The starting design is a 65-residue helical minibinder that lays its second helix across a winged helix-turn-helix domain-containing protein from Streptomyces chartreusis.

Target sequence: MSPSSAPTRQDRARALADTLRADVRDGTWPVGEVRTLTALRTQYRVPEYLAADAIKLLKAEAVVETRPKVGVRPKAAGVSWRAPDGERHTVHIERTIRQRITTGTYRPGTLLPTLAALAIEFGVSPSVVSDALKPLRDERLLSVRPFAGTVVTGQHGPRPVASQPTA

Starting binder: MFEEYRREMEKMTIDRLEALLRLFRVLYEDSKANGPSPGGWFSTPEEYERFISMLEEVLAEKRAQ

Predicted starting complex, target first:
């Protein structure tokens, strides 16, 4: 019988949580992709307190999961944050990055996030990330450019052939 | 710039637009109370009002379909 109460801090946070939940649902924020609180506030251009409160709500709803000092990612059934050894981390990371390239999340000709950024995302050292990327470089899906970072090259190096006009 | 925002809104579902509307109403009130937030969307509450009005227009159009 209680009438509606005044909006709470949690009610305000729900506004951002709804937007983030939609991003998870439609794949704009892909399964397994870790974002820091700072990255989320920057991406959505919101105050940090609002981002923190929204993530707390989504965590309670099991929409996302968090790891202290690493970040937050959409909850992935059966996917561990940390593999039992480095080989498992490297396999997971390789597969994840390969999928992002093949689905177009990482477009040919653009730069891959830095090793440091990826290390934070996956909760591993930069050396583990470097190891995980090696098969992708060997396959020429990635190309290291001196002083410029790692470029997504698709299948055959840095000059992909356009097969259709762009609009 | 607002033309580009409208194009993106038109691609969104009603539920997503409603979520954005709730969010931008919070950001608008924050802007009025605290001034521009570093790295925020807009420098003035008036810009937030314009964005909100656009969300309301697109929502009304989608609900009428």
């Amino acid at each position: 019988m209680s009438p509606s109460s005044a909006p709470t801090r949690q009610d305000r946070a729900r506004a951002l949580a709804d937007t983030l939940r939609a991003d998870v649902r439609d794949g704009t924020w892909p399964v397994g992709e870790v974002r820091t609180l700072t990255a989320l506030r920057t991406q959505y251009r919101v105050p940090e307190y609002l981002a923190a409160d929204a993530i707390k709500l989504l965590k309670a709803e099991a929409v996302v999961e968090t790891r202290p000092k690493v970040g937050v990612r959409p909850k992935a059934a059966g996917v561990s944050w940390r593999a039992p050894d480095g080989e498992r981390h490297t396999v997971h990371i390789e597969r994840t990055i390969r999928q992002r390239i093949t689905t177009g999340t990482y477009r040919p000709g653009t730069l891959l996030p830095t090793l440091a950024a990826l290390a934070i995302e996956f909760g591993v050292s930069p050396s583990v990330v470097s190891d995980a990327l090696k098969p992708l470089r060997d396959e020429r899906l990635l190309s290291v450019r001196p002083f410029a970072g790692t470029v997504v090259t698709g299948q055959h190096g840095p000059r992909p052939v356009a097969s259709q006009p762009t609009a | 710039m607002f033309e580009e925002y409208r194009r993106e809104m038109e691609k969104m579902t009603i539920d997503r637009l409603e979520a954005l509307l709730r969010l931008f109403r919070v950001l608008y009130e924050d802007s009025k109370a605290n001034g521009p937030s570093p790295g925020g969307w807009f420098s003035t509450p008036e810009e937030y009002e314009r964005f909100i009005s656009m969300l309301e227009e697109v929502l009304a159009e989608k609900r009428a379909q």

Along that helix, binder R16 forms salt bridges with target D23 and D26, and binder R22 with target D18. Binder L23 rests against target A15 and L16, while W41, in a binder loop, hydrogen-bonds to the backbone of target Y44.

All structures and outcomes here are computed, with no laboratory measurement behind them. Each variant is made from, and compared with, the best binder so far, called the reference. Substitutions are always in the binder.

With V26Q, L27W and D30L, the modelled complex seems more loosely bound. The original residues meet target R12, V46 and Y49, respectively. The variant cannot be placed reliably, but a bulky tryptophan and the removal of a hydrogen-bonding carboxylate are both plausible costs.

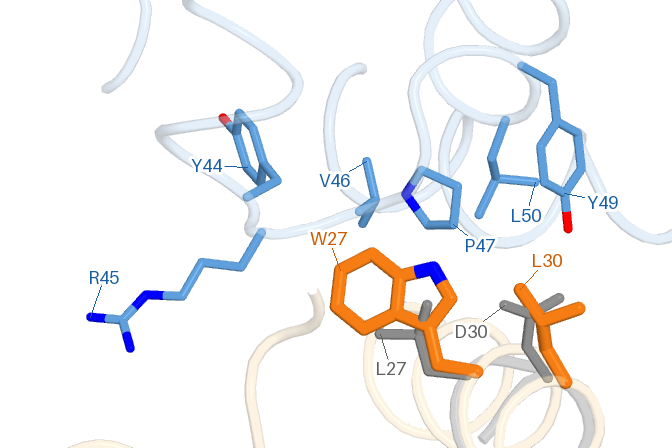
L27W and D30L overlaid on the reference pose near target V46 and Y49, with old side chains gray, new ones orange and target residues blue. Each close-up shows one of several predicted models, with close polar atoms joined by dashes; the text follows the consensus of the predictions, so the two can differ.

If the binder is given L20E, L23M and D30Y, it is predicted to bind worse. Its position becomes uncertain. Glutamate brings charge where leucine grazed target T19, methionine is more flexible against target A15 and L16, and tyrosine may not reproduce the hydrogen bond to target Y49.

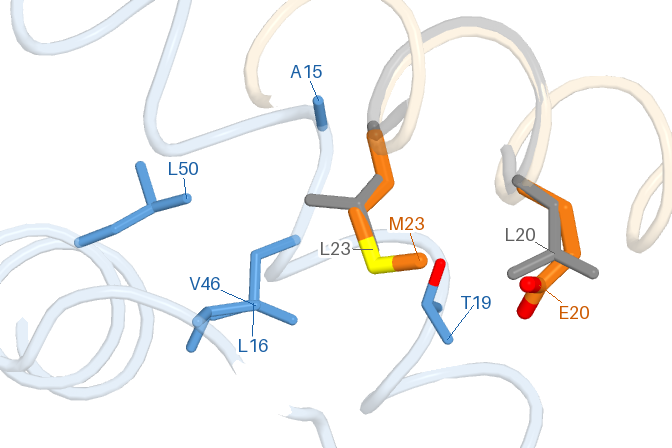
L23M and L20E on the reference pose, near target A15, L16 and T19.

For R16V and L23A, predicted binding gets worse. No dependable arrangement emerges, but valine cannot form arginine's salt bridges, and alanine offers target A15 and L16 much less nonpolar surface.

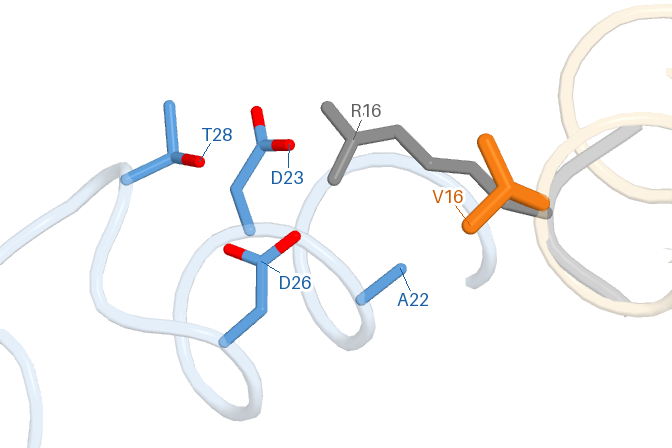
R16V on the reference pose, near target D23 and D26.

Computed affinity after R16F and L23S stands below that of the reference. The geometry is again unresolved. An uncharged ring beside two target aspartates and a small polar serine at a hydrophobic contact could each be a mismatch.

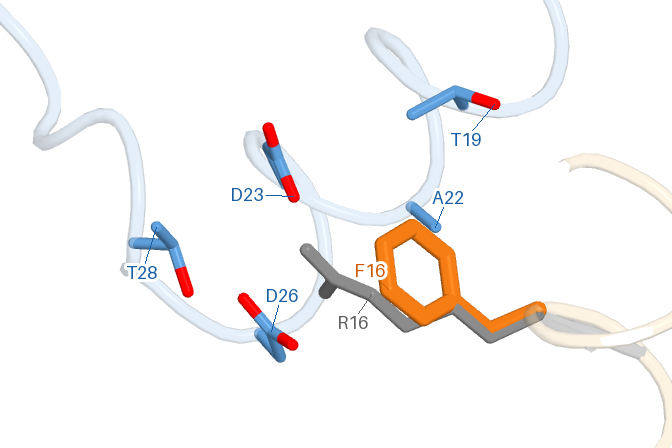
R16F on the reference pose, beside target A22, D23 and D26.

On trying L27A, P38V and G39T, modelled binding drops. Binder L27 had touched target V46, while the two loop residues only brushed target R41 and R45. Without a trustworthy structure, lost packing cannot be separated from a change in loop shape, which proline and glycine often govern.

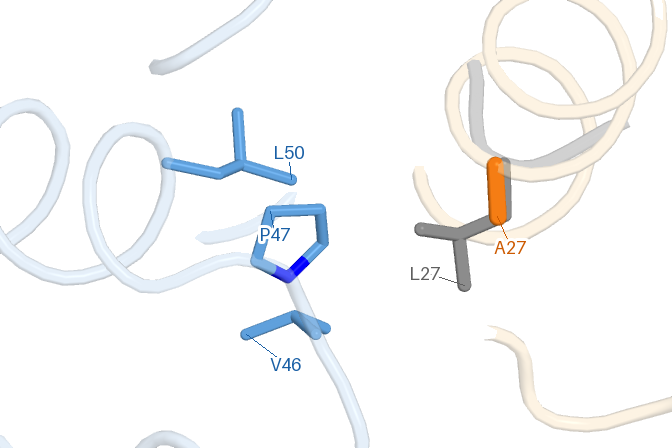
L27A on the reference pose, near target V46, P47 and L50.

With R16M and R22K introduced, predicted affinity falls. Both arginines paired with target aspartates, and the variant finds no clear seat. Methionine removes one charge, while lysine keeps the other but may reach target D18 less well.

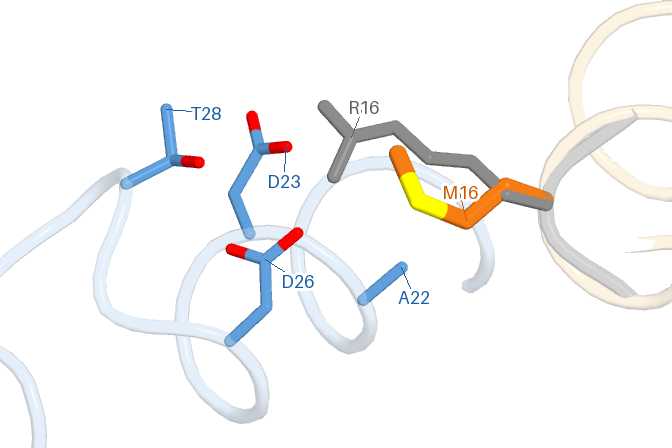
R16M on the reference pose, near target D23 and D26.

With R16Y and A19W, the computed complex seems looser. Its arrangement is uncertain, but tyrosine gives up the positive charge, and tryptophan may be too large where alanine sat against target D18. The starting design is still the reference.

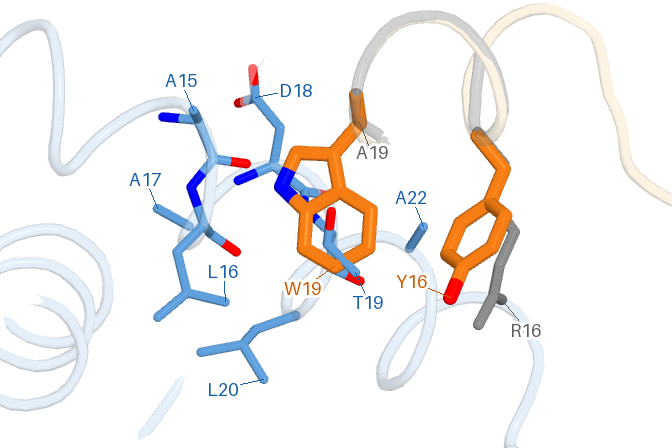
R16Y and A19W on the reference pose, near target D18, T19 and A22.

Given Y5F and L23F, the binder is expected to bind far better. Binder F23 keeps leucine's contacts with target A15 and L16 and adds target Y44 and V46, suggesting that the larger ring fills this hydrophobic patch more completely. Position 5, in the binder's first helix, makes no lasting target contact before or after, although its contribution cannot be excluded.

The binder also shifts. Its T13 gains a hydrogen bond to target D26, and its D15 a salt bridge with target R25. In exchange, binder R16 loses its bridge to target D26, and binder L27 leaves target V46. Both substitutions are carried forward in the new reference.

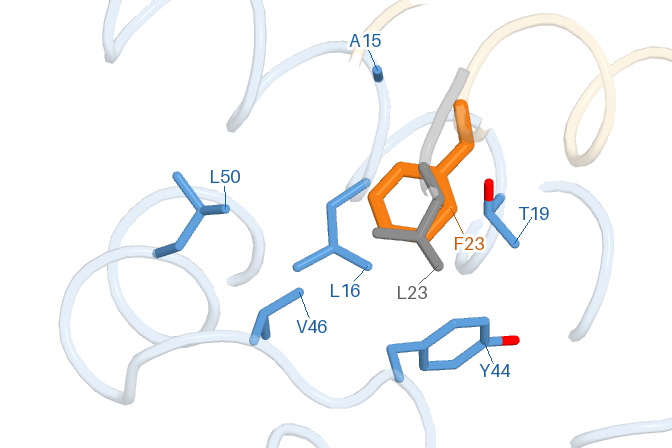
L23F among target A15, L16, Y44 and V46.

When it comes to T13S, I14T and W41Y, predicted binding gets far worse. No reliable placement results. Serine keeps a hydroxyl but has less surface for target D26, and tyrosine lacks the indole NH that probably bonds to the backbone of target Y44. Binder I14 had no persistent target contact.

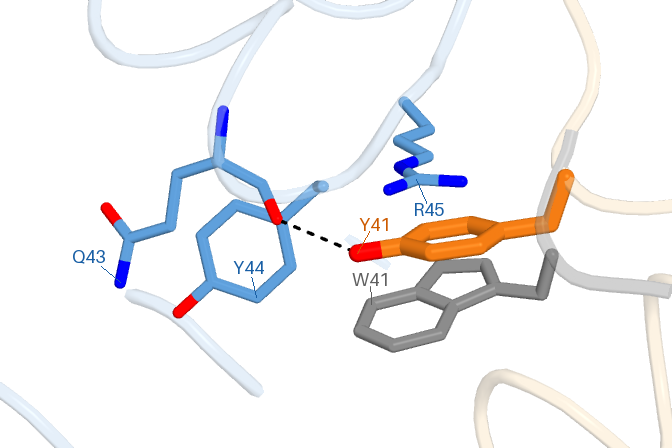
W41Y beside target Q43, Y44 and R45.

Modelled affinity after D15E and W41Y stands far below that of the reference. The new contacts are unresolved. Glutamate may be too long for the bridge to target R25, or tyrosine may cover target Y44 and R45 less well than tryptophan.

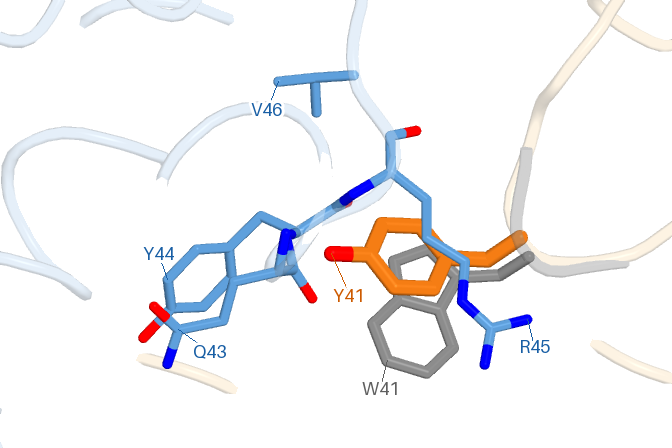
W41Y on the reference pose, near target Y44, R45 and V46.

When D15N, A19R and V26I are tried, computed binding drops steeply. The variant has no settled position, and its asparagine cannot form a salt bridge with target R25. Crowding is also plausible, since binder A19 lay against target T19, with a backbone hydrogen bond, and binder V26 fitted among target P7, R12 and A15.

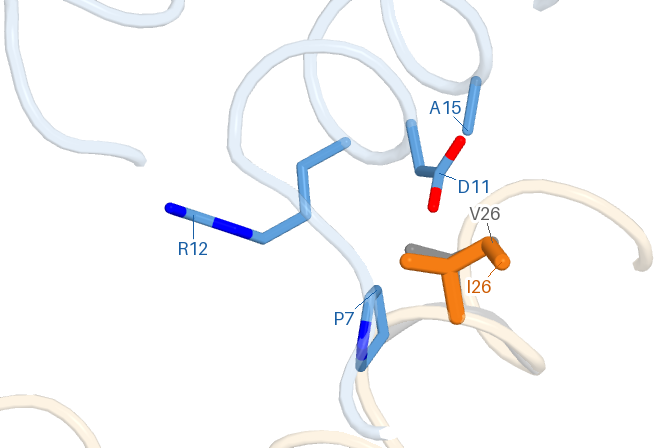
V26I on the reference pose, among target P7, R12 and A15.

With R22V and D30N introduced, expected affinity falls sharply. In the reference, binder R22 pairs with target D18, and binder D30 with target R12. The variant's geometry is unclear, but neutralizing both side chains rules out these salt bridges, which may explain the loss.

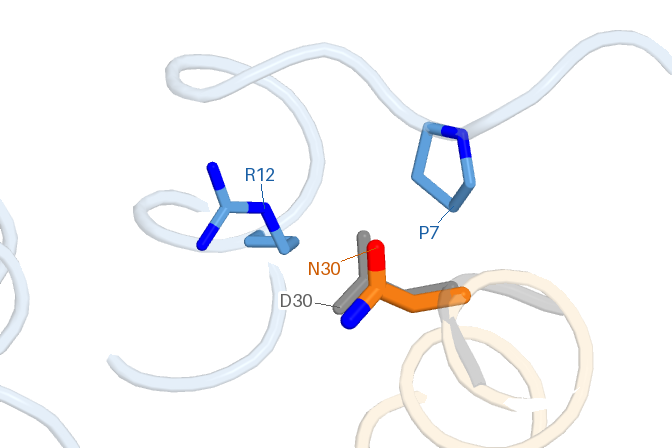
D30N on the reference pose, beside target P7 and R12.

With V26F, D30E and W41Y, the modelled complex seems far more loosely bound. It has no convincing arrangement. Two larger side chains may crowd target P7 and R12. W41Y again accompanies a large loss, but is never tested alone.

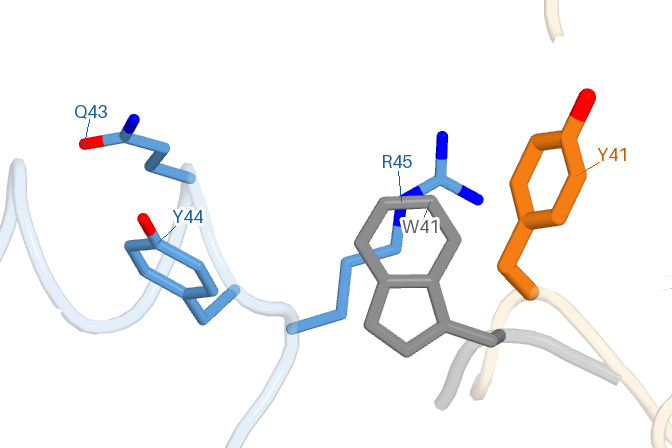
W41Y on the reference pose, near target Q43, Y44 and R45.

If the binder receives R16Q and E29L, it is predicted to bind far worse. Its placement is doubtful. Glutamine lacks the charge that paired with target D23, and leucine alters a contact with target P7, so either end of the helix could be responsible.

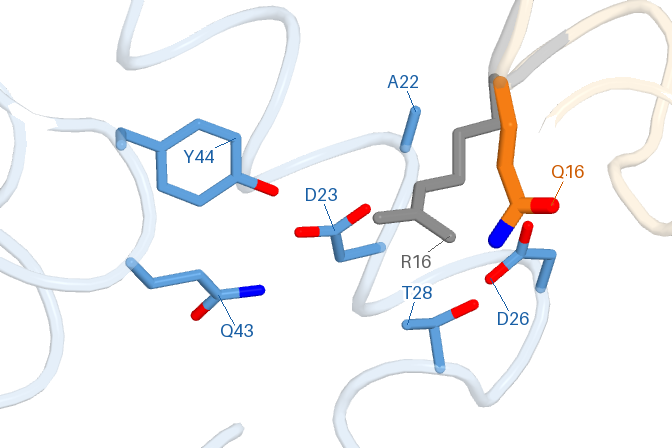
R16Q on the reference pose, near target A22, D23 and T28.

For F23Y and A33Q, computed binding gets much worse. The variant cannot be positioned with confidence. Tyrosine may bury a hydroxyl in the hydrophobic patch without a partner, and glutamine may not fit where alanine met target A6.

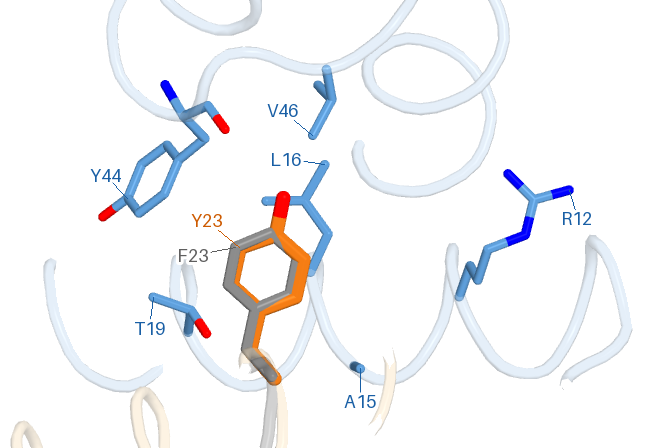
F23Y on the reference pose, among target A15, L16, Y44 and V46.

Predicted affinity after D15N and L20F stands about level with that of the reference. Binder N15 hydrogen-bonds to target R25 in place of the salt bridge, and binder F20 touches target Y44 as well as T19, while binder A19 loses its backbone hydrogen bond. Gains and losses may cancel, and the result suggests that D15N alone does not explain the earlier drop with A19R and V26I. Neither substitution is kept.

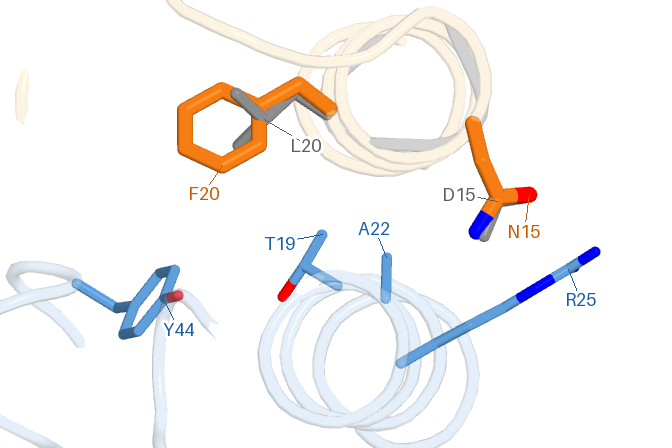
L20F and D15N near target T19, R25 and Y44.

On trying M1R, S31L and L55F, modelled binding rises. These positions lie at the binder's amino terminus and in its second and third helices. None touches the target consistently before or after, so the contacts do not explain the gain. Leucine favors helices more than serine does, which might steady the fold. All three substitutions are kept.

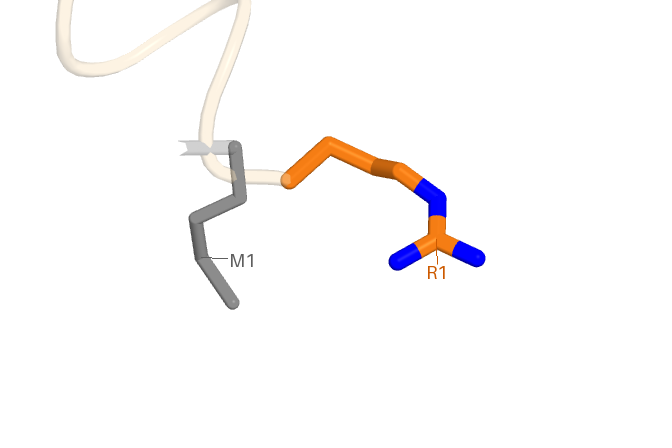
M1R, with no target residue close enough to be drawn.

This variant is the best overall and is predicted to bind far better than the starting design. It carries M1R, Y5F, L23F, S31L and L55F.

Final binder: RFEEFRREMEKMTIDRLEALLRFFRVLYEDLKANGPSPGGWFSTPEEYERFISMFEEVLAEKRAQ

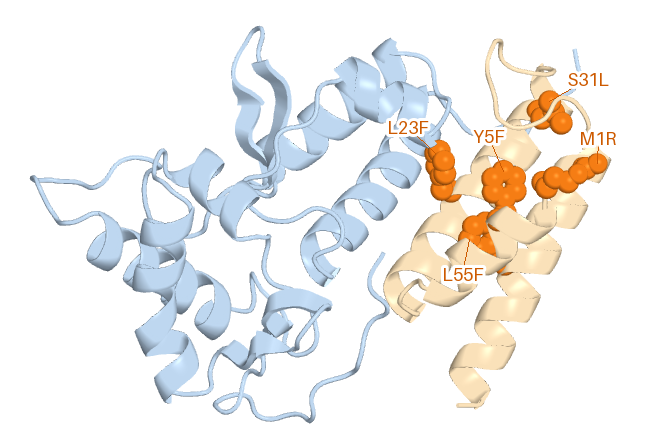
The final complex, with the target pale blue, the binder pale orange and side chains that differ from the start as orange spheres.

Against this target, the predictions favor a helix with a large nonpolar ring, F23, on the patch formed by target A15, L16, Y44 and V46. Compact binder residues A19, V26 and A33 line the same face. Polar contacts flank the patch: binder T13 hydrogen-bonds to target D26, positive binder R16 pairs with target D23, and negative binder D30 with target R12. Binder W41 adds a broad, hydrogen-bonding ring against target Y44 and R45.

Binder positions 15 and 20 tolerate asparagine and phenylalanine together, and the salt bridges from binder D15 and R22 are absent from the final interface. The predictions disfavor variants that neutralize binder position 16 or 30, make 23 small or polar, enlarge 19, 26 or 33, or replace W41 with tyrosine. Because these substitutions always come with others, each preference remains an inference.